A nanobody against an archaeal RelE/ParE family toxin

A phenylalanine on a strand near the N-terminus marks this site on an archaeal type II toxin-antitoxin system RelE/ParE family toxin. Around it, nonpolar side chains from the strand and neighbouring helices form a patch bordered by glutamates and lysines. All structures and binding changes described here were computed, not measured.

Target sequence: MVIVEFDSIFEKKITRIKDSSLKDKLKKQIKKIVDNPKIGKPMKHERKNTREIYIRPFRLSYAFIELEDVLVFLDFYHKDKQ

Starting nanobody: QVQLVESGGGSVQAGGSLRLSCAASGYLDPNANMAWFRQAPGKGDERVAVIFGLVGVTNYADSVKGRFTISQDNAKNTVYLQMNSLKPEDTALYYCASIPPNRGSGGTTNWGQGTQVTVSS

In silico complex, binder last:
Amino acid sequence: MVIVEFDSIFEKKITRIKDSSLKDKLKKQIKKIVDNPKIGKPMKHERKNTREIYIRPFRLSYAFIELEDVLVFLDFYHKDKQ
Amino acid sequence: QVQLVESGGGSVQAGGSLRLSCAASGYLDPNANMAWFRQAPGKGDERVAVIFGLVGVTNYADSVKGRFTISQDNAKNTVYLQMNSLKPEDTALYYCASIPPNRGSGGTTNWGQGTQVTVSS
Repeated sequence: MVIVEFDSIFEKKITRIKDSSLKDKLKKQIKKIVDNPKIGKPMKHERKNTREIYIRPFRLSYAFIELEDVLVFLDFYHKDKQ
Repeated sequence: QVQLVESGGGSVQAGGSLRLSCAASGYLDPNANMAWFRQAPGKGDERVAVIFGLVGVTNYADSVKGRFTISQDNAKNTVYLQMNSLKPEDTALYYCASIPPNRGSGGTTNWGQGTQVTVSS
């Protein structure tokens, strides 16, 4: 069973979401990641070792530390804000 | 500080069902991860079910998937573990925990004392 952690930035952003449809989409994608941590697109350069899943128009950023079986949810941001 | 008290343990024959409750008193972070662990005789602790309070997602150990269901009633500050199709290997001390949603918050994990589940063949 994977260990799941939530970065404080991620927690802060998620708690501000008021749109119930977006919350449901986020919940479904997080469940998919928990079930299969490698489904997100691996990132390059400065964000090496992180992965992203697209939840239009937002991106869900996370890391999977395979040797420790740890998922860390890092950020949830609008694609135009990076 | 939160205090966690488990209830609903007992003896049951294989194939039976039990529902465990974990009642929280004091302040419980609504974003806390709530988990059920078990410790069988001669074995280490096993995390059997978790609900991630921030996002409402559940996860289960492979040994209990399809048989156990974790749920949370925020109005009652209570977490449940519905255990169906029980097997003798499910015999253990079951205890709940509240786990901070992030490691940098300064929060600590709080543990219950546990409730015994015994499954006879």

Residues are numbered sequentially along each chain, without an antibody numbering scheme. Each step mutated the parent, the best nanobody so far. Initially, the binder's CDR2 covered the nonpolar patch, its CDR3 met the target's E5, F6 and E11, and its CDR1 also reached E11.

Owing to N31Q/G56D/N102Q, the modelled complex weakened. In CDR1, N31 had hydrogen-bonded to the target's E11, which the longer Q31 only grazed. In CDR2, D56 added a salt bridge to the target's K27, while in CDR3, Q102 kept the bond to E11 and met S8. These gains apparently did not offset the costs, and the starting design remained the parent.

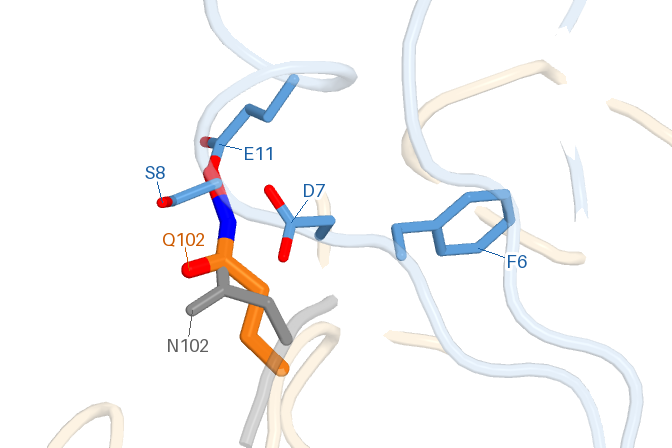
N102Q near target F6, D7, S8 and E11, with the old side chain gray, the new one orange and target residues blue. Dashes in these pictures mark polar contacts in a single prediction; the text counts only contacts that most of the models share.

The predicted effect of N33Y/L54Y on binding was strongly negative. The binder's L54 had nestled among the target's F6, F10, E11 and I14, while N33 in CDR1 skimmed V4 and F6. The variant could not be placed reliably, so crowding by the tyrosine rings is only an inference.

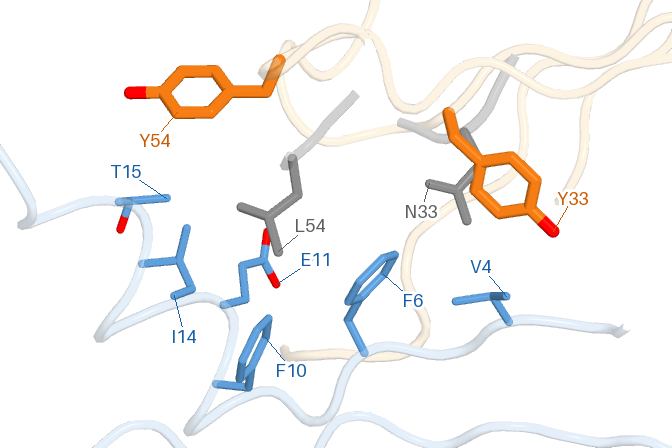
L54Y/N33Y overlaid on the parent's pose, near target V4, F6, F10, E11 and I14.

Due to N33G/V50G/F52L, the computed interaction was severely undermined. G33 had no steady contact, G50 nearly lost the target's M1, and L52 retained V4 but not F6. Hydrogen bonds to the target's E11 and K27 also vanished. Removing so much side-chain volume at once probably left the interface poorly filled.

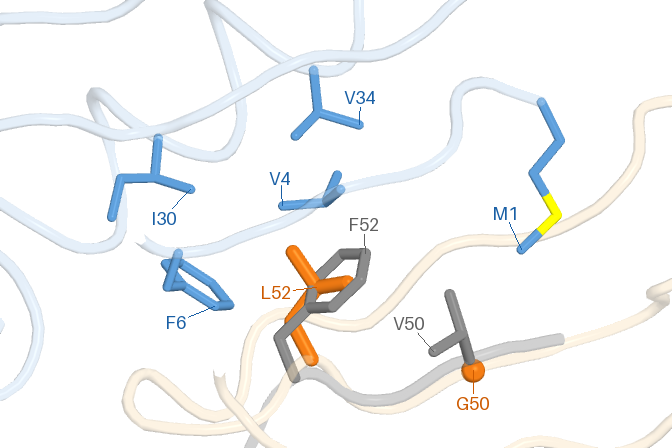
F52L and V50G near target M1, V4 and F6.

By the model's reckoning, L54V/V57Q/N102H bound far more weakly than the parent, with no dependable arrangement. Valine shortened the binder's reach at 54, glutamine made 57 polar where it had rested against the target's K27, I30 and K31, and histidine replaced an amide bonded to E11. Any could have contributed.

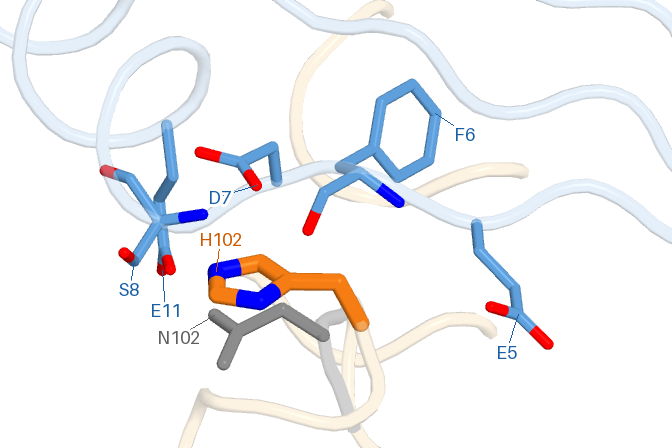
N102H overlaid on the parent's pose, near target F6, S8 and E11.

It would seem that N102D/R103P left predicted affinity much lower. The binding geometry became uncertain, but the chemistry suggests why: aspartate brought negative charge toward the target's E11, and proline could not form R103's salt bridge to the target's E5.

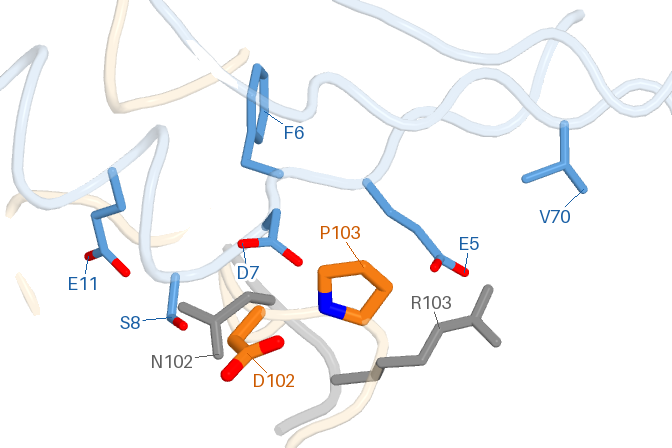
N102D/R103P overlaid on the parent's pose, near target E5 and E11.

Owing to V57D/N59K/P101K, the predicted complex weakened sharply and had no trustworthy structure. The binder's V57 had touched the target's K27, I30 and K31, N59 had touched M1 and V34, and P101 had bonded backbone to backbone with F6. Charges may have been costly beside these largely nonpolar groups.

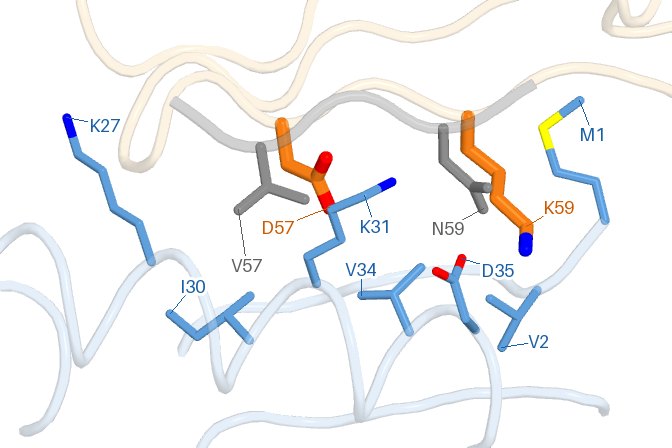
N59K and V57D near target M1, K27, I30, K31 and V34.

The modelled effect of N31H/L54Y/R103H was heavily negative, leaving the nanobody's placement unclear. Tyrosine again replaced the well-surrounded L54, and histidines replaced the binder's links to the target's E11 and E5. Being shorter and mostly neutral, histidine is a poor substitute for arginine in a salt bridge.

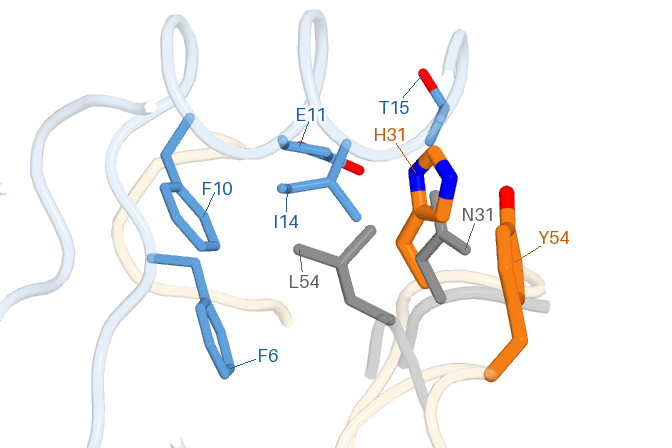
L54Y and N31H overlaid on the parent's pose, near target F6, F10, E11 and I14.

Due to P101I/G104L, both in CDR3, the predicted interaction was reinforced. I101 kept the backbone bond to the target's F6 and added side-chain contact with F6 and E11, while the binder's N102 traded its bond to E11 for one to the F6 backbone. Like the glycine before it, L104 made no lasting contact. Extra packing plausibly helped, though neither mutation was tested alone. This variant became the parent.

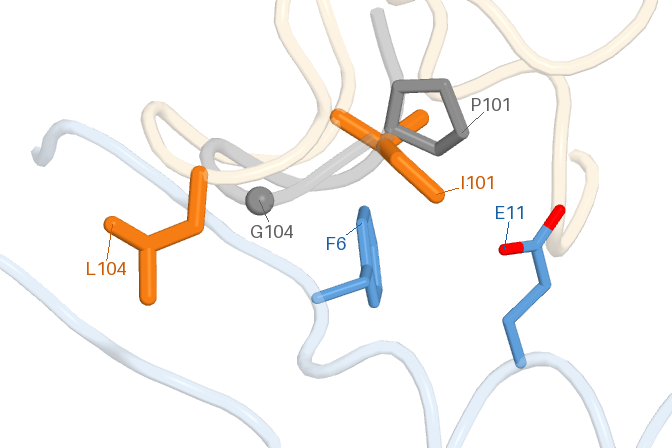
P101I/G104L with target F6 and E11.

By the model's reckoning, F52I/L54I/R103Q was a much weaker binder than this new parent, with no reliable fit. F52 had covered the target's V4, F6 and V34. Isoleucine branches close to the backbone and may have suited neither that space nor L54's, while glutamine removed the charge facing the target's E5.

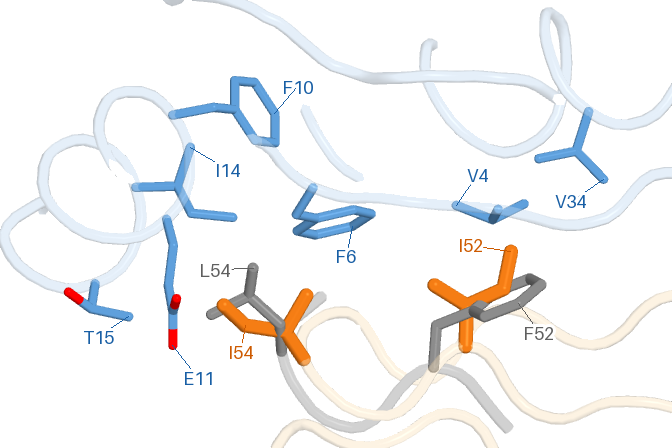
L54I and F52I near target V4, F6, F10, I14 and V34.

It would seem that N59T/N102G left computed affinity far lower. Threonine reshaped the side chain against the target's M1 and V34, and glycine removed the amide bonded to the F6 backbone, perhaps loosening CDR3. Without a credible structure, the cause stayed unclear.

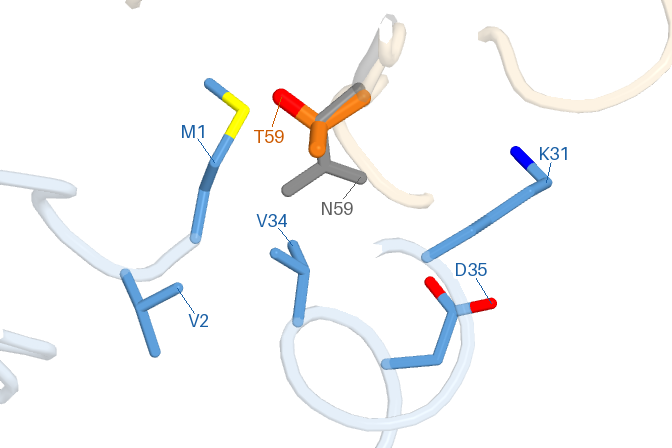
N59T near target M1 and V34.

Owing to L54N/N102K, the modelled complex weakened greatly and its orientation was unresolved. Asparagine is about leucine's size, but its amide probably suited the target's F6, F10 and I14 poorly. Lysine replaced the binder's other amide at 102, and its own effect could not be separated out.

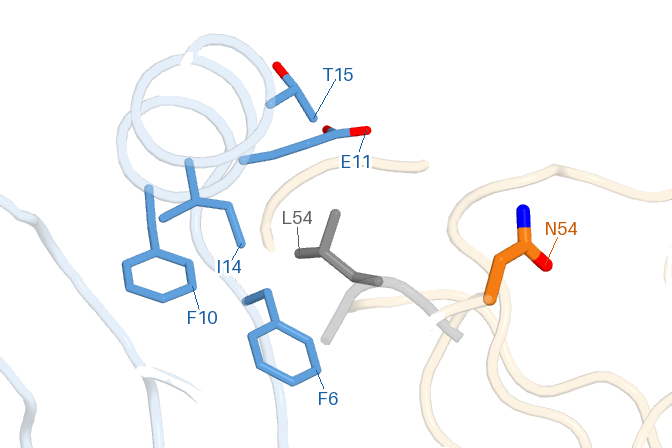
L54N overlaid on the parent's pose, near target F6, F10 and I14.

The effect of N31P/T58V/I101M on predicted binding was strongly negative. N31 had only brushed the target's E11 in this parent, while T58 and I101 had bonded to K31 and F6 through their backbones, which the replacements could in principle still do. Those contacts offer little explanation, and no dependable structure emerged.

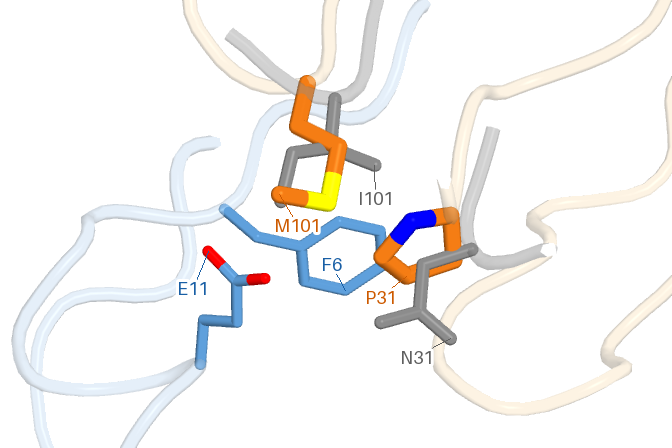
I101M and N31P near target F6 and E11.

Due to F52V/L54F/I101W, the computed interaction was badly undermined, with no convincing placement. All three binder positions had touched the target's F6. Shrinking one and adding rings at the other two may have spoiled the fit around it, although all remained hydrophobic.

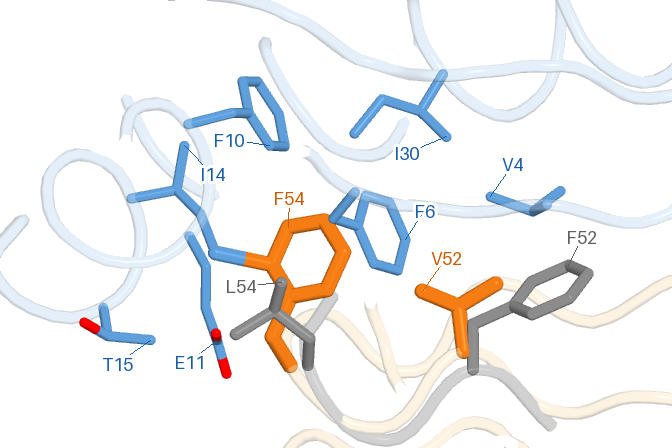
L54F and F52V near target V4, F6, F10 and I14.

By the model's reckoning, F52V/L54I/N102S bound far less well than the parent. V52 kept the target's V4 and F6 but lost V34, I54 only skimmed F6 and I14, and S102 lost the bond to the F6 backbone. A new salt bridge from the binder's R103 to E68 did not compensate. Leucine's shape, beyond its hydrophobicity, seemed to matter at 54.

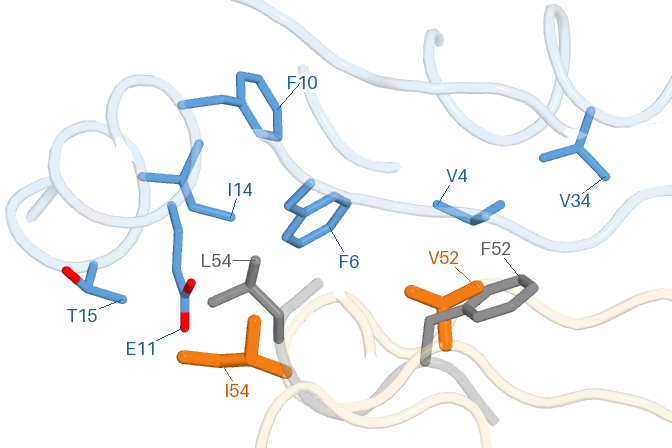
L54I and F52V near target V4, F6, F10, I14 and V34.

It would seem that N33L/N102F left predicted affinity much lower. In the parent, these asparagines had hydrogen-bonded to the target's backbone at V4 and F6. Nonpolar side chains could supply neither bond, a plausible cost, though the variant's geometry was uncertain.

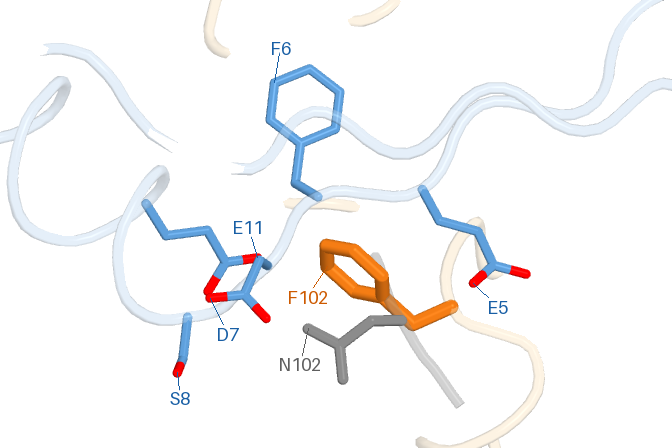
N102F near target F6, S8 and E11.

Owing to F52L/I101N/N102K, the modelled complex strengthened. K102 lay against the target's F6 and S8 and formed a salt bridge with E11, while the binder's R103 gained one with E68. L52 still touched V4 and F6, and N101 kept the backbone bond to F6, although G56 lost its bond to the target's K27. Better charge pairing probably helped. F52L and N102K had each appeared in much weaker variants, so their company mattered. This variant became the parent.

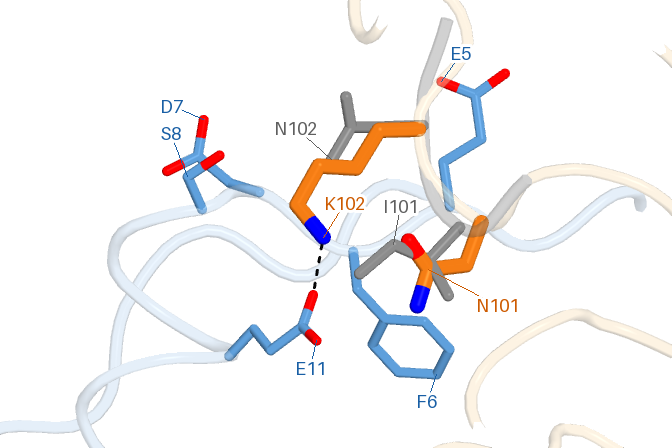
N102K and I101N near target F6, S8 and E11.

The predicted effect of V50D/L52N/T58V was sharply negative. D50 made only glancing contact with the target's M1, N52 lost V4, and V58 kept its backbone bond to K31. The binder's L54 also lost F10, and N101 lost its backbone pairing with F6. Polar groups over the nonpolar patch were the likely cost, and the parent stayed.

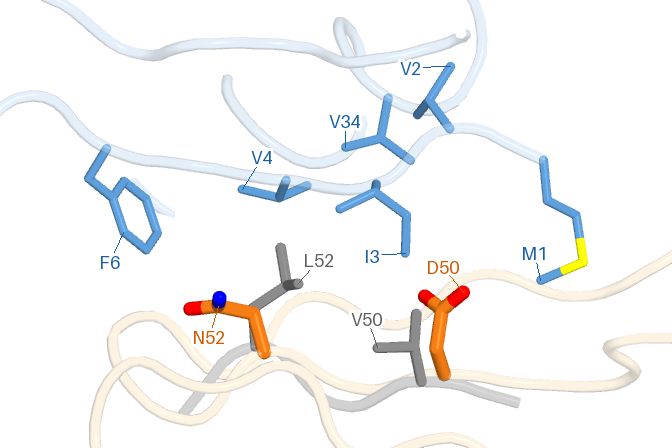
L52N and V50D near target M1, V4 and F6.

The best design overall carried F52L/P101N/N102K/G104L. It had a confidently modelled interface and was predicted to bind far better than the start.

Final nanobody: QVQLVESGGGSVQAGGSLRLSCAASGYLDPNANMAWFRQAPGKGDERVAVILGLVGVTNYADSVKGRFTISQDNAKNTVYLQMNSLKPEDTALYYCASIPNKRLSGGTTNWGQGTQVTVSS

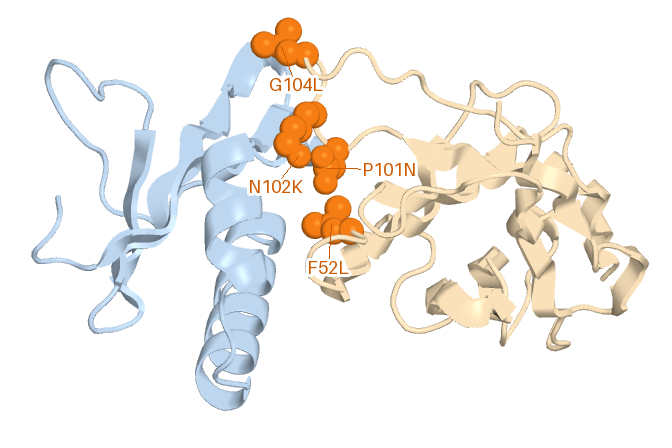
The whole final complex, target pale blue and binder pale orange, with side chains that differ from the start as orange spheres.

The predictions favor a nonpolar CDR2 core: V50 on the target's M1, leucine or phenylalanine at 52 over V4 and F6, L54 among F6, F10 and I14, and V55 and V57 against I30. Every variant replacing L54 fared far worse, though always alongside other mutations. Around this core they favor hydrogen bonds from the binder's N31 to E11, N33 to the V4 backbone, and its backbone at 58 and 101 to K31 and F6, with several side chains tolerated at 101. Positive K102 and R103 suited the target's acidic E11, E5 and E68. The changes to avoid, judging from these combinations, are polar groups or cavities in the core, a reshaped side chain at 54, negative charge near E11, and loss of the arginine at 103.